# Antibody contacts on a bacterial DUF4242 domain-containing protein

The antibody Fv in this study covered a mixed surface of helices, loops and strands on a bacterial DUF4242 domain-containing protein. Hydrophobic side chains formed a patch on that surface, with acidic residues and prolines nearby.

Target sequence: MPKYIIEREIPGAGSLSQQDLQAISQKSCSILNSMGPRIQWLESYVTDDKVYCVYIAPDEATIRAHAEQGDFPANCVSQVRSVIDPTTAE

Starting design: VH: QVQLQQSGPRLVRPSQTLSLTCAISGDSVSKKRIFWSWIRQSPSRGLEWLGRTIWESSWRNKYAVSVESRITVNPDTSRNQFTLQLNSVTPEDTALYYCARSQRYGFRDGYFDYWGQGTLVTVSS VL: QSALTQPASVSGSPGQSITISCTGTSSDIEYLSDFHWYQQHPDKAPKVLLYENSKRPSGVSSRFSGSKSGNTASLTISGLQAEDQADYHCQSYDITRPVVFGGGTKLTVL

The predicted pose of the binder on its target:
Amino acid sequence: MPKYIIEREIPGAGSLSQQDLQAISQKSCSILNSMGPRIQWLESYVTDDKVYCVYIAPDEATIRAHAEQGDFPANCVSQVRSVIDPTTAE
Amino acid sequence: QVQLQQSGPRLVRPSQTLSLTCAISGDSVSKKRIFWSWIRQSPSRGLEWLGRTIWESSWRNKYAVSVESRITVNPDTSRNQFTLQLNSVTPEDTALYYCARSQRYGFRDGYFDYWGQGTLVTVSS
Amino acid sequence: QSALTQPASVSGSPGQSITISCTGTSSDIEYLSDFHWYQQHPDKAPKVLLYENSKRPSGVSSRFSGSKSGNTASLTISGLQAEDQADYHCQSYDITRPVVFGGGTKLTVL
């Protein structure tokens, strides 16, 4: 299944408390459970004013349906074509 | 300064559609990360958030569960306004209706910093 | 039905301090992080008084202060004045609702 990176513009994201992050994570997990196993949240990177989320999903429409249900911004949705790391240089 | 000016009918018959307009000056309805909301107030229910629209790469709407089957909030960039459409009204929809602006903070709506003047809508035969 | 509980009314005399509470009572409100407060005079739209629990917008008197403990927010008005007679509304969020209002509190200045 394809992997996606979702860019979310969230002003003040880097200043969210651990309690705030826990609450939004619980909301996301609740929606993902209702959507079934074809969509999987891998991880998210929280920066000062943006959150970058990594998902596995069948298509972009599924990514945007999750965002719609959770009321999360989905400013840019990019399909991952390849993954590289230092072992790629070997 | 941001100002919200409401217009629309004050009397609507049961089963008809309530339509209200909120005209915006000093800001743009398509300004990123700004929520444009409708809120109503009645003696029995207090303040009740109905729904909102926001521009974030596309128009995204969210509605209160109690009205989600009957409500539409539509932005209009050419007139710099947004509208409320509430279908199949009953006397329980009688209320003072406000439009209001908030900013996204974190993963949530912020506080409502600007409000329209209010429109008292009566639903009666 | 409001998921945030406020007292229906509170009264005080000029110069006194009063506190208005706002408590999340629904199981869906276990992660309320921020509360906002609005003042509403008769025949006027609500106006933000405090945001993010305790922050004051420009032009709001320091007589208004706020705090939060668990699922309960408090608005305190010190040095009560006649113009403080108004309705006060709290707002927060829960896991499924982006905007939740309390039932409102009528403050009477005696």

All structures were computed rather than measured, as was every verdict on whether a replacement strengthened, weakened or maintained binding. Numbering is sequential along each chain, and antibody residues are labelled heavy or light.

In the starting model, heavy Phe107 of CDR-H3 rested against the target's Ile10, Leu16, Ile24 and Phe72. Around it, heavy Arg33, Arg52, Arg60 and Arg108 formed salt bridges with target Glu9, Asp71, Glu68 and Asp20, respectively. The light chain lay along the target helix bearing Asp20, Ala23 and Lys27. Each mutant was made from the running best, initially this design, and compared with it.

## The Pro73 loop and the Lys27 helix

The first mutant combined heavy S57H and heavy R104Y. Heavy Ser57, in CDR-H2, had touched target Asn75 and hydrogen-bonded to its backbone, while heavy Arg104, in CDR-H3, had leaned on target Pro73. The pair scored far below the start. No reliable binding pose emerged, so although the rings may have fitted poorly, neither replacement could be blamed individually.

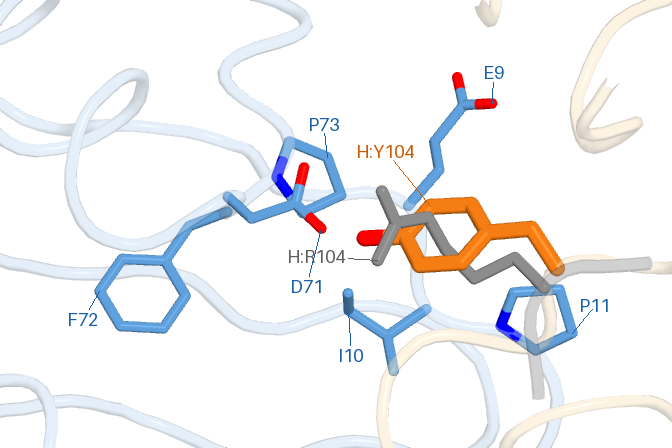
Heavy R104Y is overlaid on the earlier pose near target Pro11, Asp71 and Pro73, with the old side chain gray, the new one orange and target residues blue. Here and below, any dashes link polar atoms that lie close in one sampled model; the text goes by what most predictions agree on, which may be fewer bonds.

Light T96W replaced a CDR-L3 threonine that had no consistent contact with the target. It was expected to enhance affinity greatly, and the mutant became the running best. The tryptophan lay against target Lys27 and Ile31, where its broad ring probably buried nonpolar helix surface beyond the reach of threonine. Elsewhere, light Ile95 met target Ala23, heavy Arg104 met target Pro11, and heavy Lys62 met target Asp71, while heavy Asp109 no longer sat close to the like charge of Asp71.

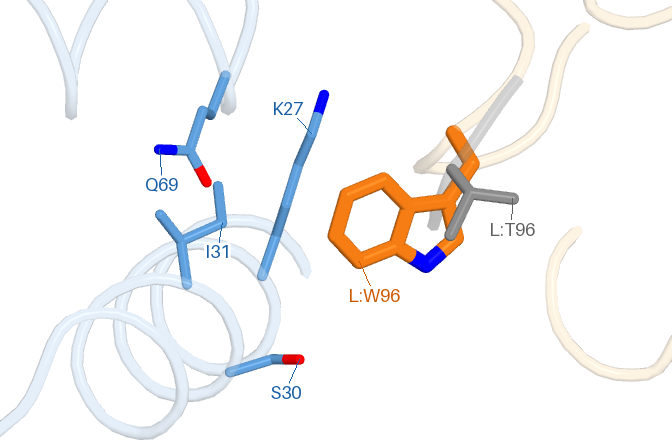
Light T96W is shown with target Lys27, Ser30, Ile31 and Gln69.

In CDR-L1, light L32K changed a leucine that only grazed target Asp20 and Ala23. This mutant was a poorer predicted binder. The lysine rested on target Gln19 without forming a salt bridge to Asp20, and heavy Asp109 again approached target Asp71. A charge brought to the interface without a partner may have cost more than the new contact returned.

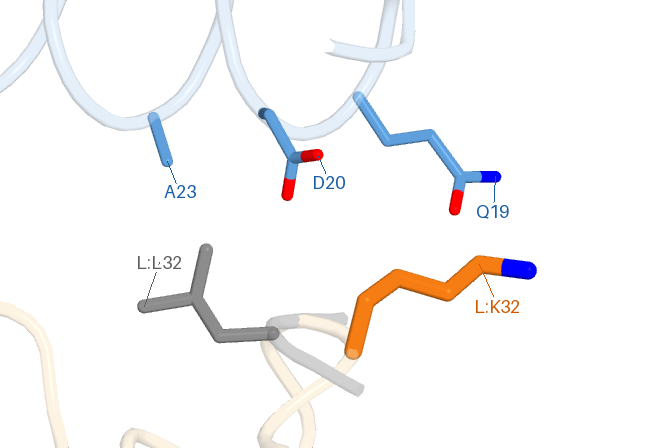
Light L32K is shown beside target Gln19, Asp20 and Ala23.

## Charged residues around the hydrophobic patch

Heavy R33N removed the CDR-H1 arginine that paired with target Glu9 and touched Pro11. The mutant scored about level with the running best and was not kept. Asparagine preserved the proline contact but lost the salt bridge, which suggested that this ion pair contributed little overall, as is common when water competes for both charges.

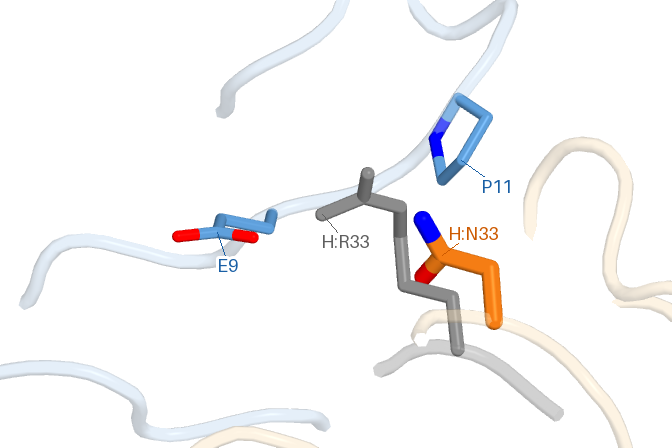
Heavy R33N appears with target Glu9 and Pro11.

Heavy R60F replaced a CDR-H2 arginine that hydrogen-bonded to the backbone of target Ala67 and Phe72 and lay against Glu68 in a salt bridge. By the model, the mutant was far less likely to bind, and it could not be placed with confidence. Phenylalanine offers neither a charge nor side-chain hydrogen bonds, so loss of that polar network was the likely cause.

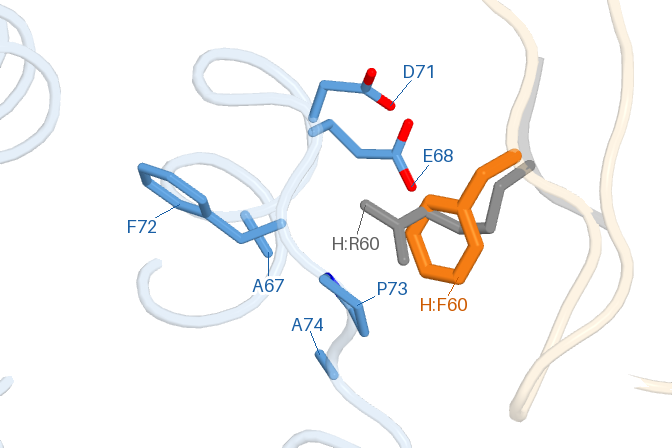
Heavy R60F is laid onto the earlier pose among target Ala67, Glu68, Asp71 and Phe72.

Light I95E put an acid in CDR-L3, where isoleucine had touched target Ala23 and made a backbone hydrogen bond to Lys27. The replacement was computed to be unfavorable. Glutamate kept that bond and lay against the lysine, but formed no salt bridge and gave up the alanine contact, while heavy Asp109 drew near target Asp71. This stretch of helix seemed to suit a nonpolar neighbor better.

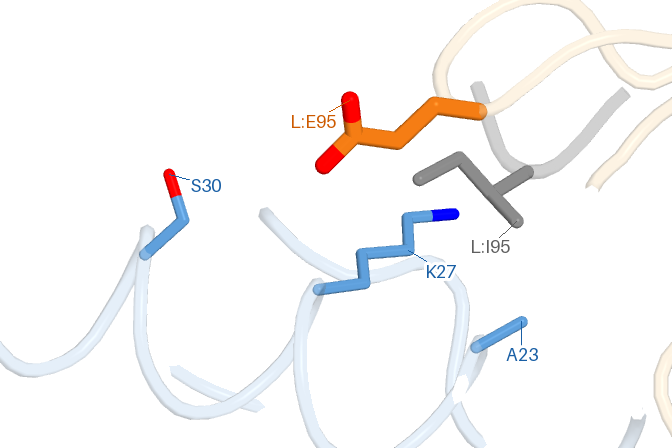
Light I95E is shown against target Ala23, Lys27 and Ser30.

Heavy R52Y exchanged the CDR-H2 arginine that formed a salt bridge with target Asp71. It was expected to reduce affinity sharply. The model found no convincing arrangement of the complex, plausibly because a neutral ring could not balance the aspartate's charge.

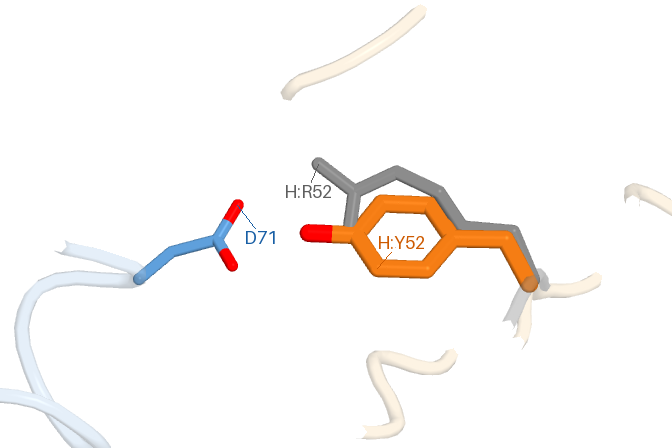
Heavy R52Y is superimposed on the earlier pose beside target Asp71.

## The rim near Gln26 and Asn75

Light Y31R and light Y93F were made together. Light Tyr31, in CDR-L1, had rested on target Ala23, and light Tyr93, in CDR-L3, had brushed target Asp20. Predicted binding was essentially unchanged, and neither was carried forward. The arginine hydrogen-bonded to target Gln26, while the phenylalanine made no lasting contact. Heavy Arg108 regained its salt bridge with target Asp20, but heavy Asp109 neared target Asp71, so gains and losses may have cancelled.

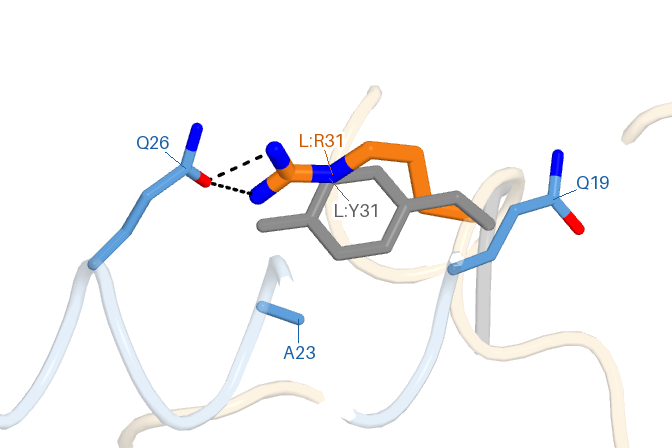
Light Y31R is drawn with target Gln19, Ala23 and Gln26.

Heavy S57R lengthened the small residue that touched target Asn75 and bonded to its backbone. The mutant scored below the running best. Those contacts disappeared, and the new arginine sat close to target Arg64. Repulsion between positive charges probably added to the cost of losing the serine's close fit.

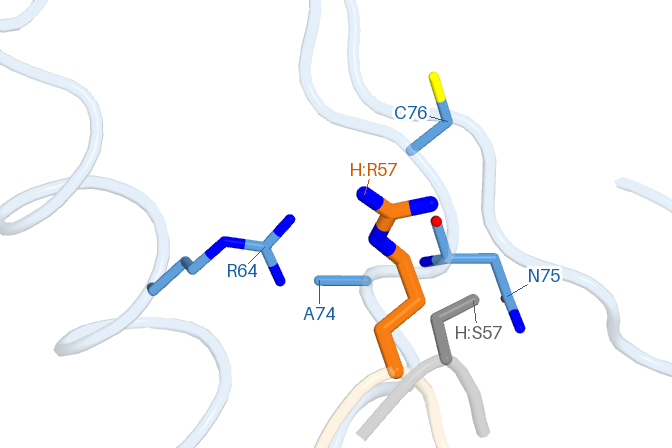
Heavy S57R is shown near target Arg64, Ala74 and Asn75.

## Glu9 and the Pro11 loop

Heavy E56Y was paired with heavy G106F. Heavy Glu56, in CDR-H2, had touched target Pro73, and heavy Gly106, in CDR-H3, had shared a backbone-to-backbone hydrogen bond with target Pro11. The result was a much poorer predicted binder. It had no trustworthy pose, leaving it unclear whether one added ring or both disturbed the fit.

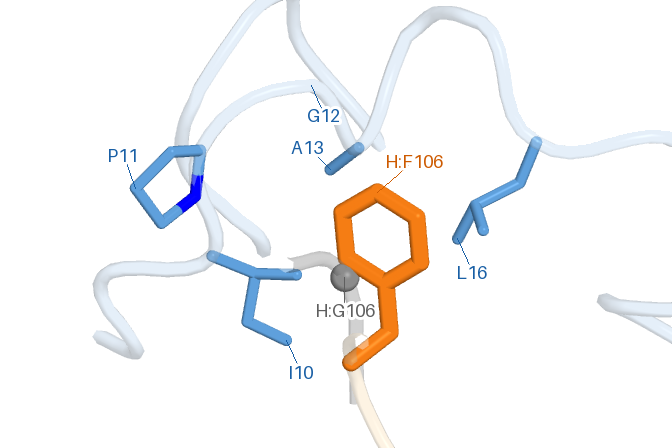
Heavy G106F appears with target Ile10, Pro11, Gly12 and Leu16.

Heavy Y105M altered a CDR-H3 tyrosine that made only glancing contact with target Pro11. It was computed to be strongly unfavorable. Methionine found no stable contact, and the surroundings shifted: heavy Lys32 lost its salt bridge to target Glu9, heavy Ser57 loosened against target Asn75, and target Asp71 traded heavy Lys62 for heavy Arg104 and the like-charged heavy Asp109. The tyrosine may therefore have helped to hold CDR-H3 in shape.

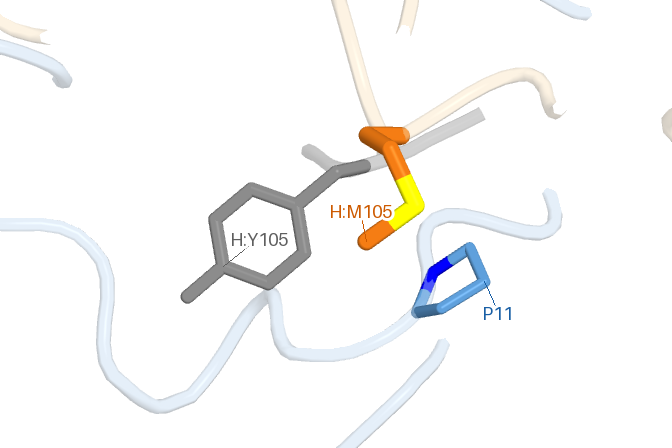
Heavy Y105M is shown next to target Pro11.

Heavy R33F placed an aromatic ring where arginine had paired with target Glu9 and touched Pro11. This mutant scored above the running best and took its place. Phenylalanine lay against both target residues. Meanwhile, heavy Arg60 exchanged its bond to target Ala67 for bonds to Asp71, and heavy Ser57 switched from the backbone of target Asn75 to its side chain. Since asparagine had made no difference here, the gain probably came from nonpolar contact more than from removing the charge.

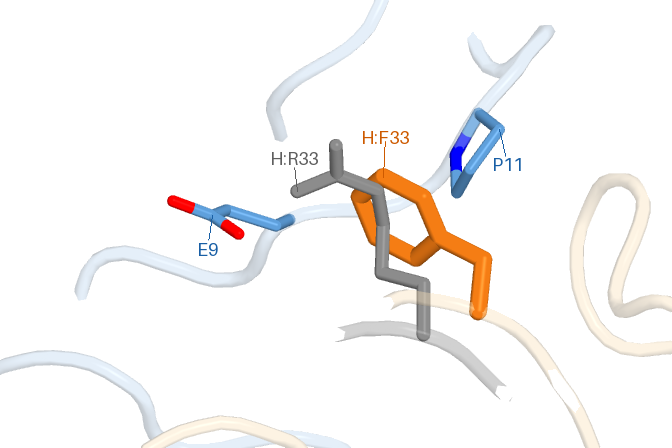
Heavy R33F is drawn beside target Glu9 and Pro11.

Next door in CDR-H1, heavy K32Y replaced a lysine that formed a salt bridge with target Glu9. The model judged this mutant less likely to bind. Tyrosine scarcely reached target Glu9 and Asn75, heavy Glu56 lost contact with target Pro73, and heavy Tyr105 left target Gly12. With heavy Arg33 already gone, the lysine may have mattered as the glutamate's remaining charged partner.

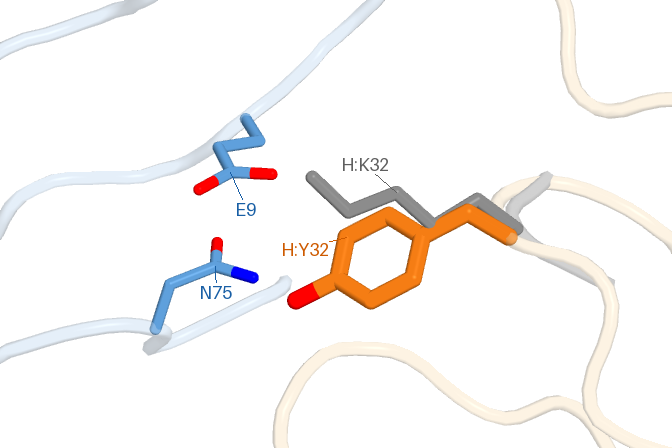
Heavy K32Y is shown with target Glu9 and Asn75.

Heavy F33L and heavy G106K came together. The phenylalanine had covered target Glu9 and Pro11, and the glycine had bonded to the Pro11 backbone. The mutant was a better predicted binder, and both replacements entered the running best. Leucine retained only the proline contact, while lysine kept the backbone bond and stretched across target Gly12, Ser15 and Leu16. Heavy Tyr105 settled on target Pro11, and heavy Arg60 returned from target Asp71 toward Ala67 and Glu68, although heavy Ser57 lost its bond to target Asn75. The lysine's added surface was a plausible explanation, but neither replacement was tested alone.

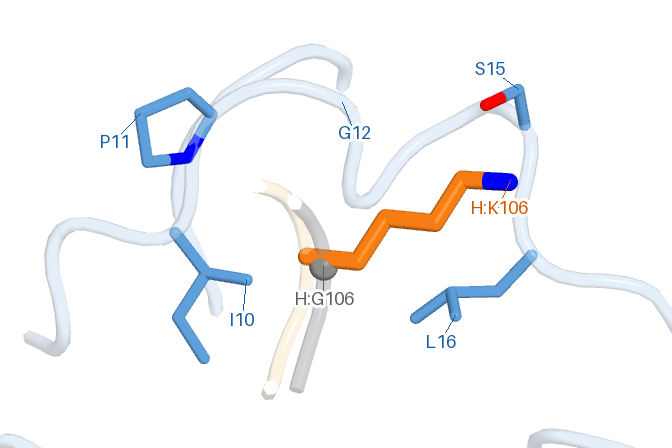
Heavy G106K is shown along target Pro11, Gly12, Ser15 and Leu16.

## The two prolines and the helix under the light chain

Heavy R104V shortened a side chain that spanned target Pro11 and Pro73. The replacement was expected to reduce affinity. Valine reached only Pro11, and heavy Arg60 lost its hold on target Ala67 and Glu68. New contacts from heavy Glu56 to target Ala74 and Asn75, and from heavy Ser57 to target Arg64, apparently did not make up for the lost reach.

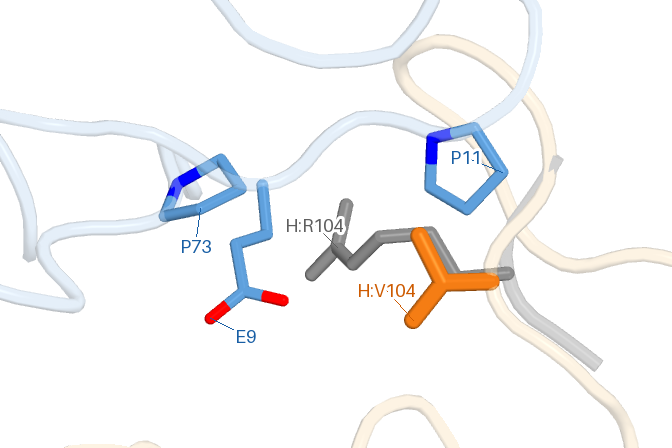
Heavy R104V appears with target Glu9, Pro11 and Pro73.

Heavy K106L was combined with light W96D. The lysine had bonded to target Pro11 through its backbone and lain across Gly12, Ser15 and Leu16, while the tryptophan had covered target Lys27 and Ile31. The mutant scored far below the running best. Leucine kept the lysine's contacts except Ser15, aspartate made none that persisted, and heavy Tyr105 slipped off target Pro11. Given the earlier effect of light T96W, losing the tryptophan was probably the larger cost, though this mutant did not separate the two.

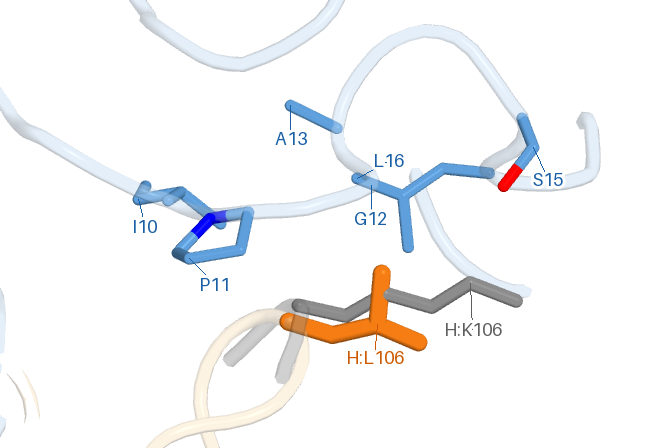
Heavy K106L is drawn with target Pro11, Gly12, Ser15 and Leu16.

Light Y31W enlarged a residue that by then only skimmed target Gln19 and Asp20. It was computed to be roughly neutral and was not retained. Tryptophan reached target Ala23, while heavy Lys62 lost contact with target Asp71, perhaps an even trade.

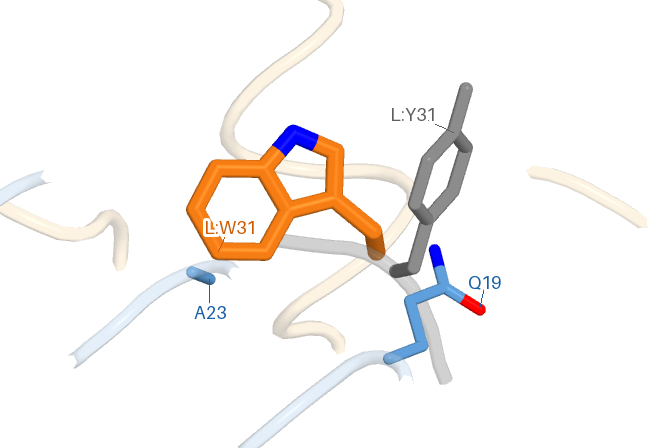
Light Y31W is shown near target Gln19 and Ala23.

Light L32Q replaced a leucine that no longer made regular contact with the target. By the model, the mutant was about as likely to bind as the running best, which stayed in place. Glutamine made no steady contact either, suggesting that the earlier penalty for lysine reflected its charge or length more than the loss of leucine.

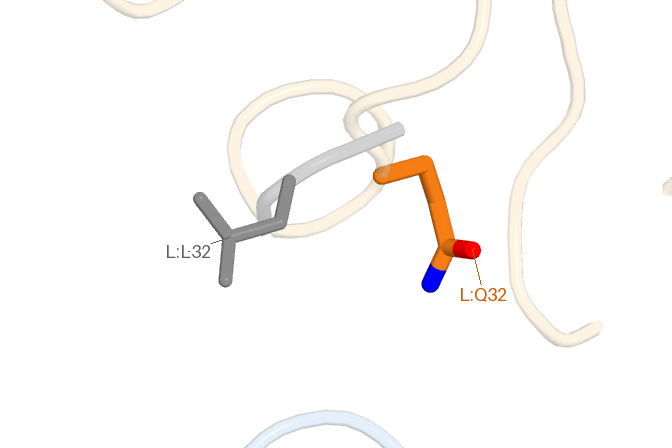
Light L32Q is shown with the old binder laid onto the new pose and no target residue near enough to draw.

## What the target surface favored

The best design overall carried light T96W, heavy R33L (by way of phenylalanine) and heavy G106K. It was a far better predicted binder than the start, and its interface was modelled with confidence.

Final design: VH: QVQLQQSGPRLVRPSQTLSLTCAISGDSVSKKLIFWSWIRQSPSRGLEWLGRTIWESSWRNKYAVSVESRITVNPDTSRNQFTLQLNSVTPEDTALYYCARSQRYKFRDGYFDYWGQGTLVTVSS VL: QSALTQPASVSGSPGQSITISCTGTSSDIEYLSDFHWYQQHPDKAPKVLLYENSKRPSGVSSRFSGSKSGNTASLTISGLQAEDQADYHCQSYDIWRPVVFGGGTKLTVL

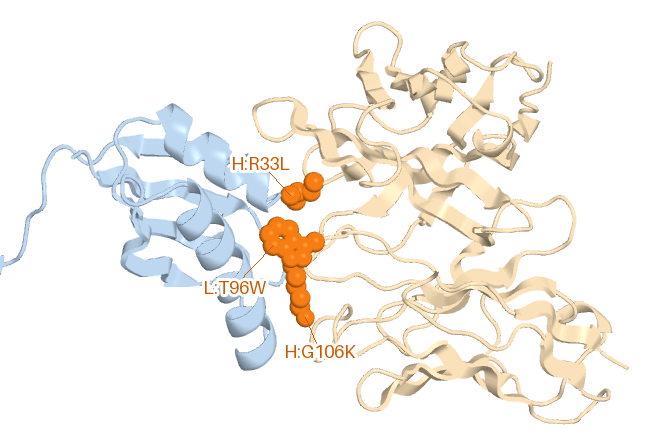
The whole final complex is shown with the target pale blue, the binder pale orange and the side chains that differ from the start as orange spheres.

The predictions favored extending nonpolar contact outward from heavy Phe107, which occupied the hydrophobic patch and was never varied. The clearest preference was for a large aromatic side chain at light 96, over target Lys27 and Ile31, with a nonpolar residue beside it at light 95. Around target Pro11, the favored combination was a hydrophobic residue at heavy 33, a long arginine at heavy 104, tyrosine at heavy 105, and a lysine at heavy 106 that preserved the backbone hydrogen bond.

They also favored positive partners for the target's acids: heavy Arg52 for Asp71, heavy Arg60 for Glu68 and the nearby backbone, and heavy Lys32 near Glu9, although that last pairing was not among the final model's contacts. Heavy Arg108 paired with target Asp20 but went untested. A small serine was preferred at heavy 57, whereas light 31 tolerated quite different side chains.

The changes to avoid, by these predictions, were aromatic rings at heavy 32, 52 or 60, a positive charge at heavy 57 near target Arg64, valine at heavy 104, methionine at heavy 105, lysine at light 32, and an acid at light 95 or, probably, light 96.